# Side-chain substitutions in a nanobody designed against a DUF6970 protein

The target was a bacterial DUF6970 domain-containing protein, possibly a single domain of it. The site combined a helix, several β-strands and nearby loops. All structures and binding outcomes here were computed, and none was measured in an assay.

Target sequence: MPDEPDAQPAAVSDEWLTNLVQQLRQEDPANPPAKIYRYKYKEQTVYYLTSRCCDIPGKLFDVNGEVICEPDGSITGEGDGKCADFFKERTNETLIWEDKREQ

Starting nanobody: EVQLQASGGGLVQAGGSLRLSCAASGSISNIQYRAWYRQSPGKERELVAKSLFDDTVYADSVKGRFTISNDAAKNTVDLQMNSLKPEDTAVYYCNASKLIVENDDLKRKEVWGQGTQVTVSS

Backbone model:
């Protein structure tokens, strides 16, 4: 296929995810290494960036890259409380990317 | 490697219906979206319908007449085309975008199927 698609409504941006990975790769490697997974949660596709040392919370994103909640991590380890059922209710786990750089 | 096969094209009278199907084979993990495009002779290719997981987008010219759907069991994305008009005559192409890890970076790759001809007679 020779050409890019013609102009159309951009209903959903998916560039945010590759940009997030580029940002993470520009930071020092985290401990444990950062990972991004995809899940189905509450009938929606979501992305989860794992929590990391020290006090860096995990983040749950919708398909547009908007943060839904912080399901775990931070000082308490329990996240922000906005999606307490995430770890129980998530399905269809798919590893999208993990940081394999050594510290 | 993901490969796409589009099928279901043909000749139909105006007002008729046709269902296109795009089957994926090979590794299909990390598909971001699946879409249908069309191209009429002498014109640029245009988006017809796009399915990003649970969200859909349609070109204004086909809203209410065309429906994109995913069949996870068959690993297909289908395009139901109703109330067809001569202006819908085109080669229809299916396309998918997937994410891959390359050199520890996350990259997007698009994959295209071969086209299927749809001809709507007046």

Residues are numbered sequentially along each chain, without an antibody numbering scheme. In the starting model, the nanobody's CDR3 placed Leu106 against a hydrophobic patch on the target, while its Asp105 and Arg108 paired with target Arg25 and Asp14. CDR2 reached the strands, where nanobody Asp54 paired with target Lys40. Each variant was built from the current lead, initially this design, and compared with it.

## Leu106 to Val

With Leu106 changed to Val, predicted binding was greatly diminished. The CDR3 leucine had nestled against target Leu17, Thr18, Val21, Ile96 and Trp97, whereas the variant could not be placed reliably. Valine was probably too short to span this patch.

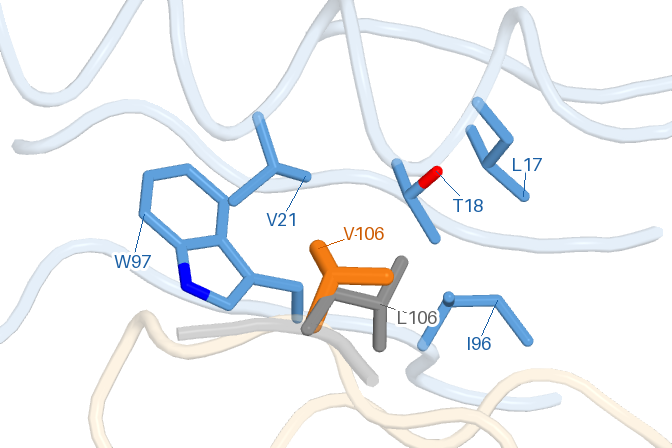
Leu106 to Val overlaid on the earlier pose near target Leu17, Val21 and Trp97, with the old side chain gray, the new one orange and target residues blue. In every panel, a dashed line is a polar contact in that particular model; the text goes by what most predictions agree on, which may be fewer bonds.

## Asn103 to Gly

The predicted effect of Asn103 to Gly was a reduction in binding. This CDR3 asparagine had only grazed target Arg25, which did little to explain the variant's uncertain placement. It may have helped shape the loop.

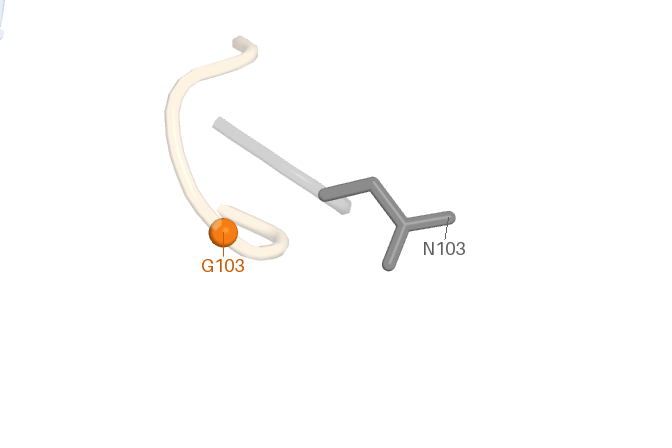
Asn103 to Gly, with no target residue close enough to be drawn.

## Phe53 to Ile

Should Phe53 become Ile, the models indicated, recognition would continue essentially unaltered. The CDR2 ring had rested against target Arg38 and Thr45, and isoleucine kept only the Arg38 contact. Aromaticity seemed dispensable in this setting.

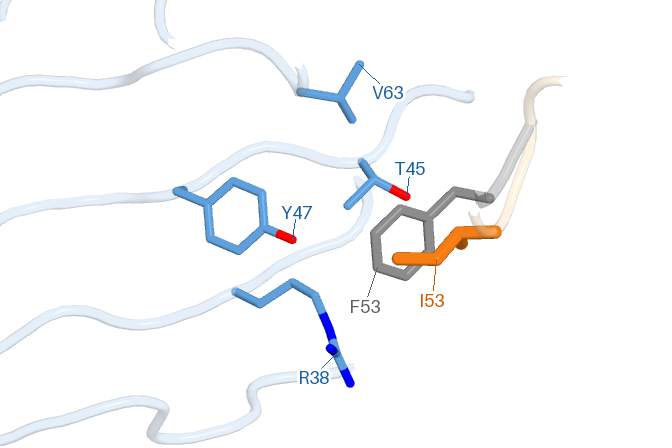
Phe53 to Ile beside target Arg38 and Thr45.

## Leu52 to Ile

In the presence of Leu52 to Ile, modelled binding appeared unaffected. The pose shifted, and this CDR2 position exchanged target Val12 for Val63, a similar hydrophobic partner. Nanobody Tyr33, Lys50 and Asp55 gained contacts with target Tyr47, Asp14 and Gln44, respectively, while nanobody Phe53 left target Thr45. The substitution was not retained.

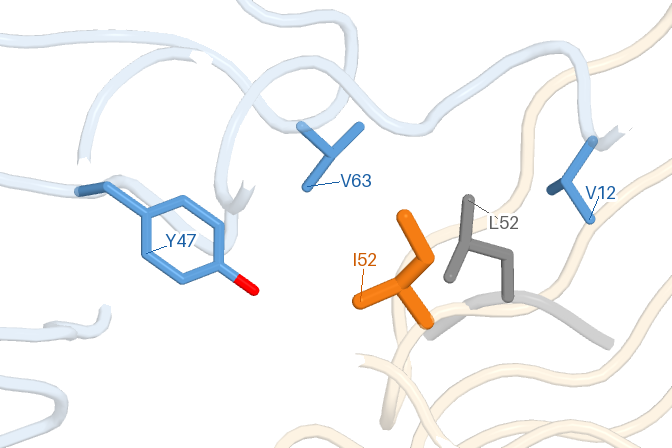
Leu52 to Ile near target Val12 and Val63.

## Leu99 to Gly

The computed effect of Leu99 to Gly was a large reduction in binding. This CDR3 leucine had lightly brushed target Leu17, Thr18 and Ile96, yet without it no dependable pose emerged. It may have supported the loop beside the hydrophobic patch, which flexible glycine would do poorly.

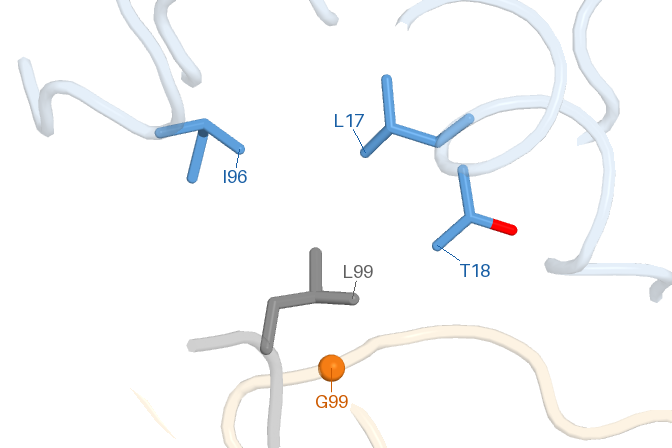
Leu99 to Gly overlaid on the earlier pose near target Leu17, Thr18 and Ile96.

## Leu52 to Tyr

Were Leu52 changed to Tyr, recognition was expected to stay about the same. Tyrosine kept the contact with target Val12 and added packing and a backbone hydrogen bond at target Val63, which nanobody Phe53 also reached. The position evidently had room for a ring, but the extra contacts brought no clear benefit.

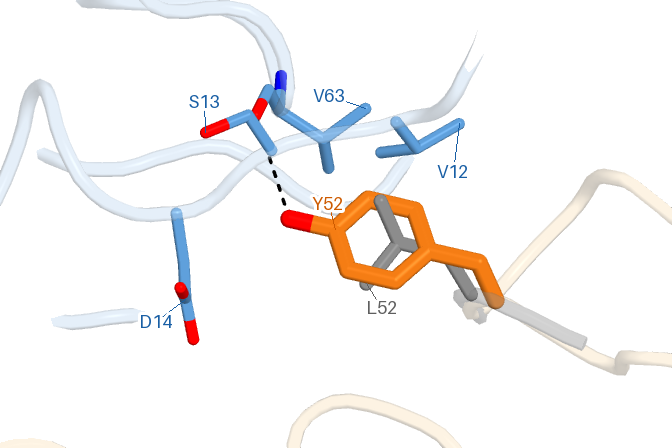
Leu52 to Tyr beside target Val12 and Val63.

## Asp105 to Trp

With Trp replacing Asp105, predicted binding fell sharply. The CDR3 aspartate had lain against target Arg25 and formed a salt bridge with it. A bulky, neutral indole could not supply that pairing, and the complex was no longer modelled with confidence.

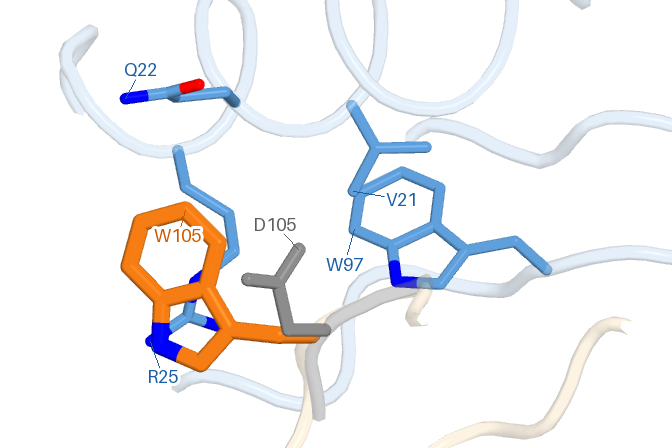
Asp105 to Trp near target Gln22 and Arg25.

## Leu106 to Arg

The effect of Leu106 to Arg was a large drop in predicted binding. The leucine's fit against the hydrophobic patch gave way to an unreliable pose, plausibly because burying a charge there was costly. Together with valine, this suggested that both size and nonpolar character mattered.

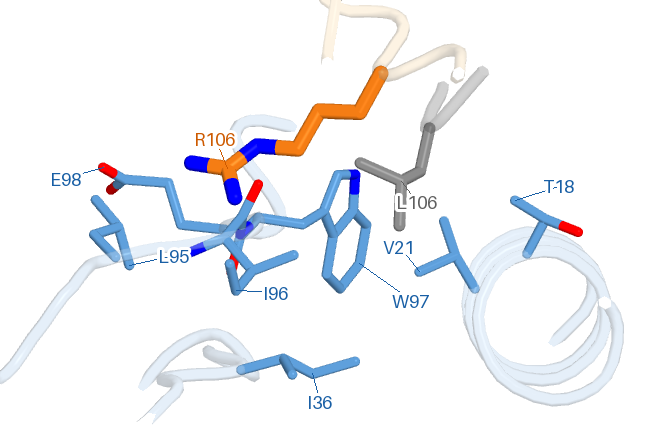
Leu106 to Arg overlaid on the earlier pose near target Val21, Ile96 and Trp97.

## Ser97 to Thr

If Ser97 became Thr, recognition was predicted to change little. The CDR3 serine had been marginally in contact with target Asp14, and threonine had no consistent partner, although nanobody Val57 gained contact with target Val12. The position appeared peripheral.

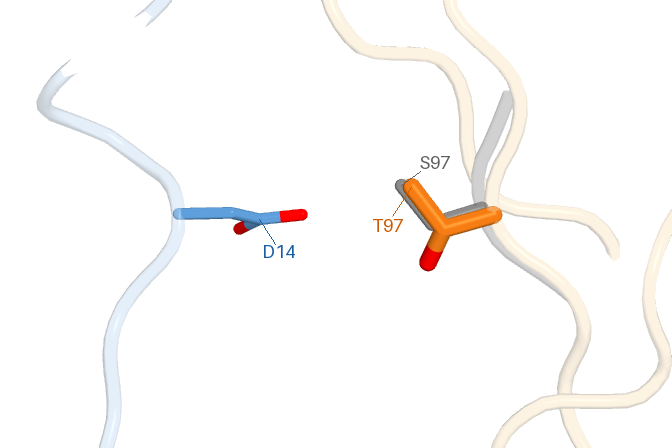
Ser97 to Thr near target Asp14.

## Asn103 to Ile

In the presence of Asn103 to Ile, computed binding appeared diminished. The faint contact with target Arg25 again gave way to an uncertain pose. Since both glycine and a branched hydrophobe fared worse, asparagine's polarity or backbone preferences may have suited the loop.

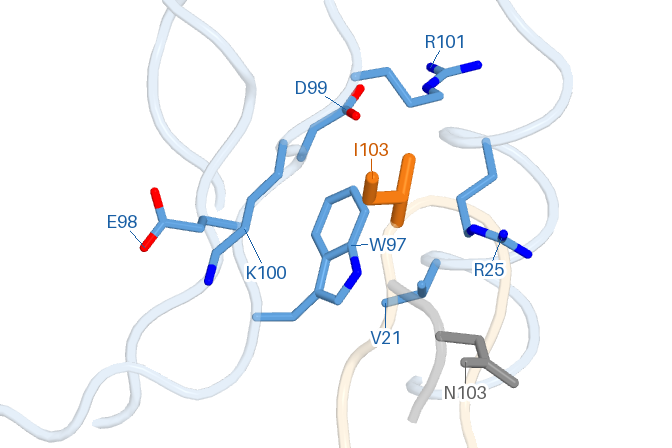
Asn103 to Ile overlaid on the earlier pose near target Arg25, Trp97 and Lys100.

## Asp105 to Gln

The modelled effect of Asp105 to Gln was a reduction in binding. Glutamine still lay against target Arg25, but the neutral amide formed no salt bridge and the pose shifted. Contact with the arginine alone was apparently insufficient.

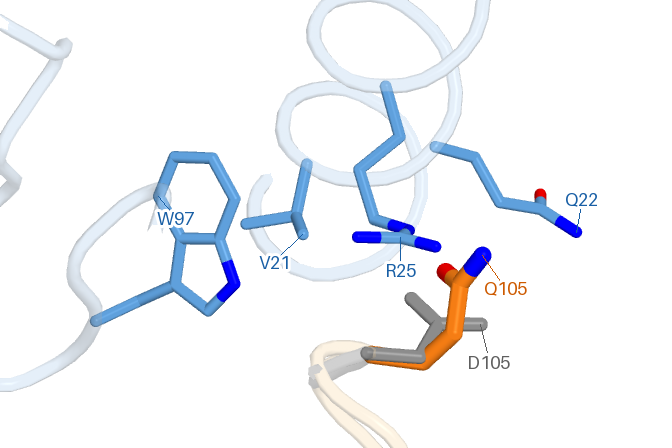
Asp105 to Gln beside target Arg25.

## Asp105 to Glu

Should Asp105 become Glu, recognition was expected to deteriorate severely. Despite the conserved charge, no credible pose remained in which to pair with target Arg25. Glutamate is one methylene longer, so the position probably required aspartate's short reach as well as its charge.

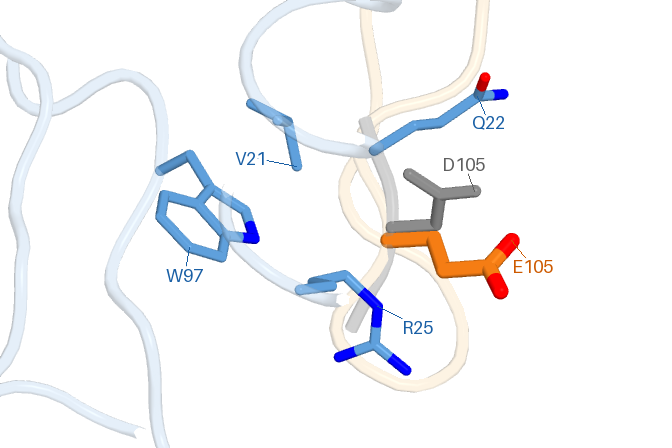
Asp105 to Glu near target Gln22 and Arg25.

## Asp54 to Tyr

In the presence of Asp54 to Tyr, predicted binding appeared enhanced, and this variant became the current lead. The CDR2 position gave up its salt bridge to target Lys40. Tyrosine instead lay against target Lys40, Gln44 and Thr45, with a backbone hydrogen bond to Thr45 and another hydrogen bond to target Asn92.

The pose shifted, bringing nanobody Tyr33 and Lys50 into polar contacts with target Asp14, and nanobody Asp55 into a hydrogen bond with target Thr45. Close packing along the strand seemed worth more than the ion pair.

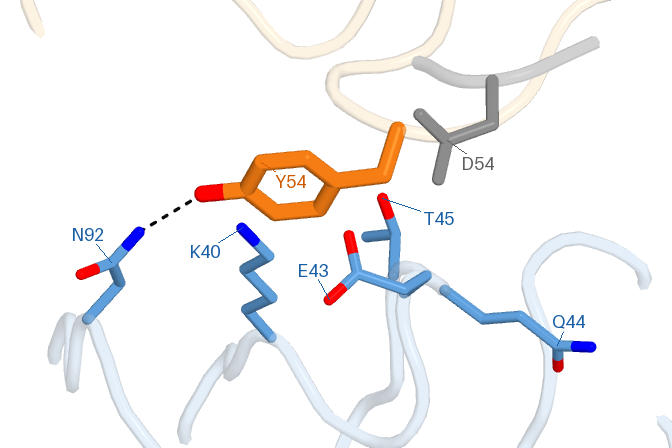
Asp54 to Tyr beside target Lys40, Gln44, Thr45 and Asn92.

## Leu52 to Ile alongside Tyr54

Judged against the new lead, the predicted effect of Leu52 to Ile was an improvement, and it was carried forward. Both residues made a backbone hydrogen bond to target Thr45 and touched target Val63, so the contacts did not explain the gain. The strand-favoring, β-branched isoleucine may have suited the pose adopted with Tyr54, having offered no advantage before.

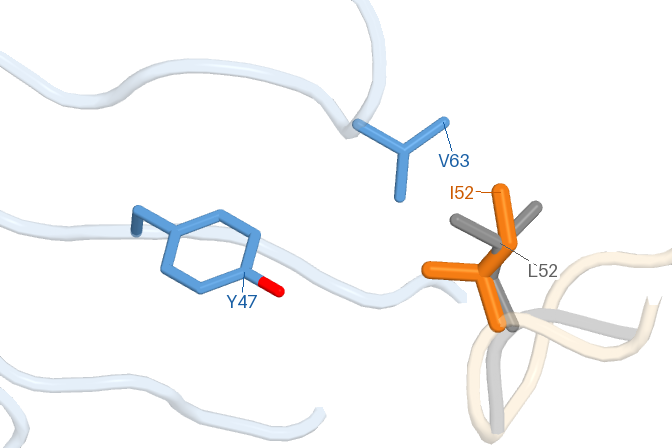
Leu52 to Ile near target Tyr47 and Val63.

## Leu106 to Val alongside Ile52 and Tyr54

Were Leu106 shortened to Val in this lead, recognition was again predicted to deteriorate greatly. In a shifted pose, valine reached target Thr18, Val21 and Trp97 but lost Leu17 and Ile96. This supported the inference that leucine's length was needed to cover the patch.

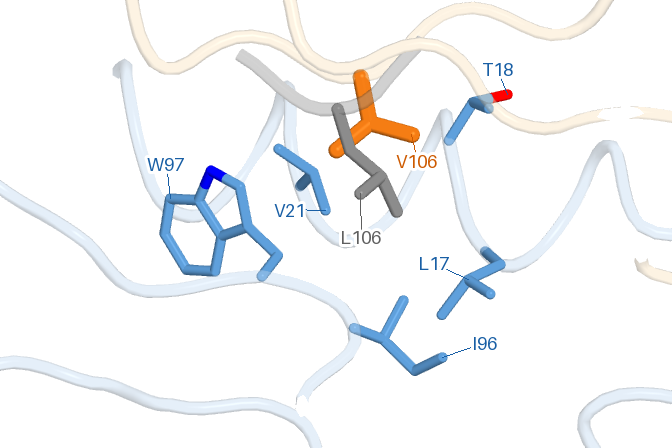
Leu106 to Val among target Leu17, Thr18, Val21, Ile96 and Trp97.

## Tyr54 to Val

With Tyr54 changed to Val, modelled binding appeared enhanced, making this variant the current lead. Valine lost the hydrogen bond to target Asn92 but kept the packing against target Lys40, Gln44 and Thr45 and the backbone bond to Thr45.

Nanobody Phe53 now reached target Lys40 and Asn92, and nanobody Asp55 gained a backbone bond to target Thr45, although nanobody Asn103 lost one to target Arg25. The smaller side chain probably preserved the useful packing while letting its neighbors settle closer.

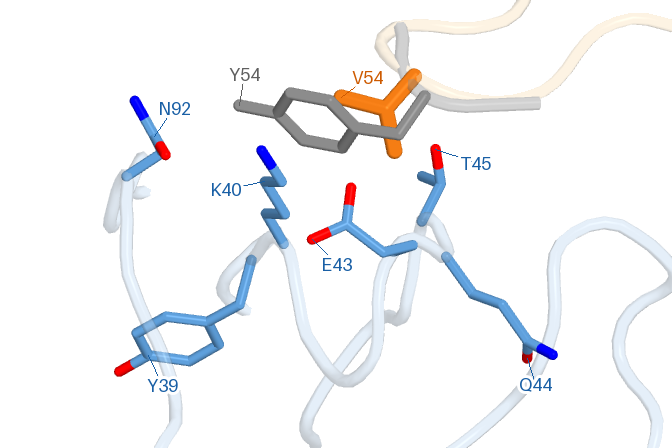
Tyr54 to Val beside target Lys40, Gln44 and Thr45.

## Asp55 to Ile

The computed effect of Asp55 to Ile was a large reduction in binding. This CDR2 aspartate had hydrogen-bonded to both the backbone and side chain of target Thr45 and touched target Val63. Isoleucine, whose side chain cannot form such bonds, only skimmed target Gln44 and Val63. The pose shifted, and the salt bridges from nanobody Lys50 and Arg108 to target Asp14 and Glu15 disappeared, suggesting that the aspartate had helped position the whole interface.

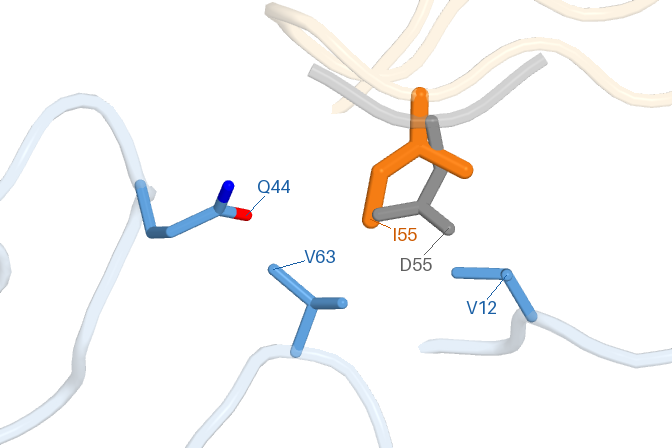
Asp55 to Ile near target Gln44 and Val63, with the old binder overlaid on the new pose.

## Asp105 to Trp alongside Ile52 and Val54

Should Asp105 become Trp in this lead, recognition was expected to deteriorate markedly. Tryptophan lay against target Gln22 and Arg25 without the salt bridge. Nanobody Asp104 paired with Arg25 instead and nanobody Val101 met target Trp97, but nanobody Lys50 lost its bridge to target Asp14. A neighboring carboxylate apparently could not stand in for Asp105.

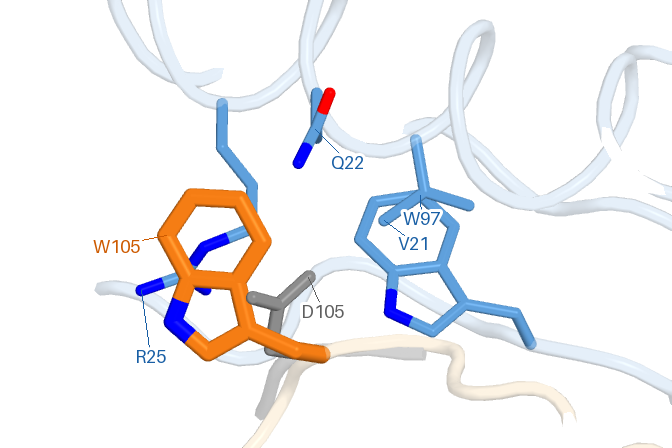
Asp105 to Trp beside target Gln22 and Arg25.

## Tyr33 to Phe

In the presence of Tyr33 to Phe, predicted binding appeared greatly diminished. The CDR1 tyrosine had leaned on target Asp14 and hydrogen-bonded to it, whereas the variant had no trustworthy pose. Because only the hydroxyl was removed, that bond was probably important.

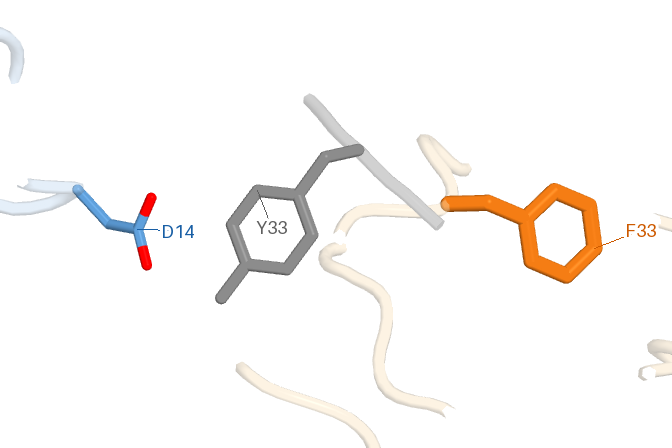
Tyr33 to Phe overlaid on the earlier pose near target Asp14.

## The final design and the target's preferences

The best design carried Leu52 to Ile and Asp54 to Val. Its interface was modelled with confidence, and its predicted binding was far better than that of the starting nanobody.

Final sequence: EVQLQASGGGLVQAGGSLRLSCAASGSISNIQYRAWYRQSPGKERELVAKSIFVDTVYADSVKGRFTISNDAAKNTVDLQMNSLKPEDTAVYYCNASKLIVENDDLKRKEVWGQGTQVTVSS

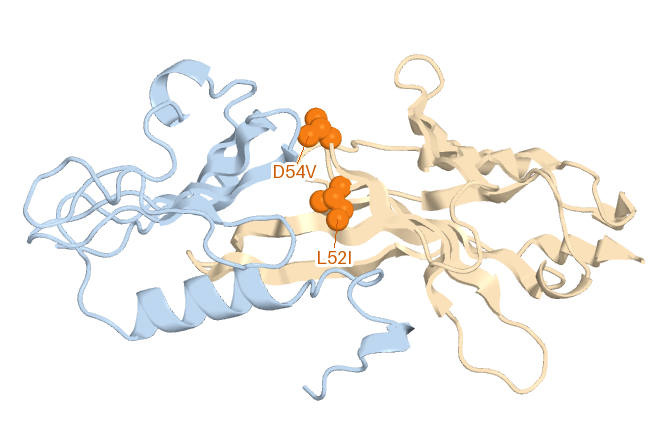
The final complex, with the target pale blue, the nanobody pale orange and the side chains that differ from the start as orange spheres.

In CDR3, the predictions favored leucine at position 106, spanning the target's patch from Leu17 to Trp97, and aspartate at 105, paired with target Arg25. Nanobody Leu99 and Asn103 were worth preserving despite their slight contacts.

In CDR2, they favored compact, β-branched hydrophobes at 52 and 54 near target Val63 and Thr45, with the benefit at 52 seen only after 54 had changed. Position 55 called for a hydrogen-bonding partner for target Thr45, which aspartate supplied. Target Asp14 was served by the hydroxyl of nanobody Tyr33 and by nanobody Lys50, although the lysine was never varied.

The predictions disfavored a shorter or charged residue at nanobody position 106, a longer or neutral one at 105, glycine at 99, glycine or isoleucine at 103, and nonpolar replacements at 33 and 55. Even substitutions as conservative as Asp105 to Glu and Tyr33 to Phe carried large predicted costs.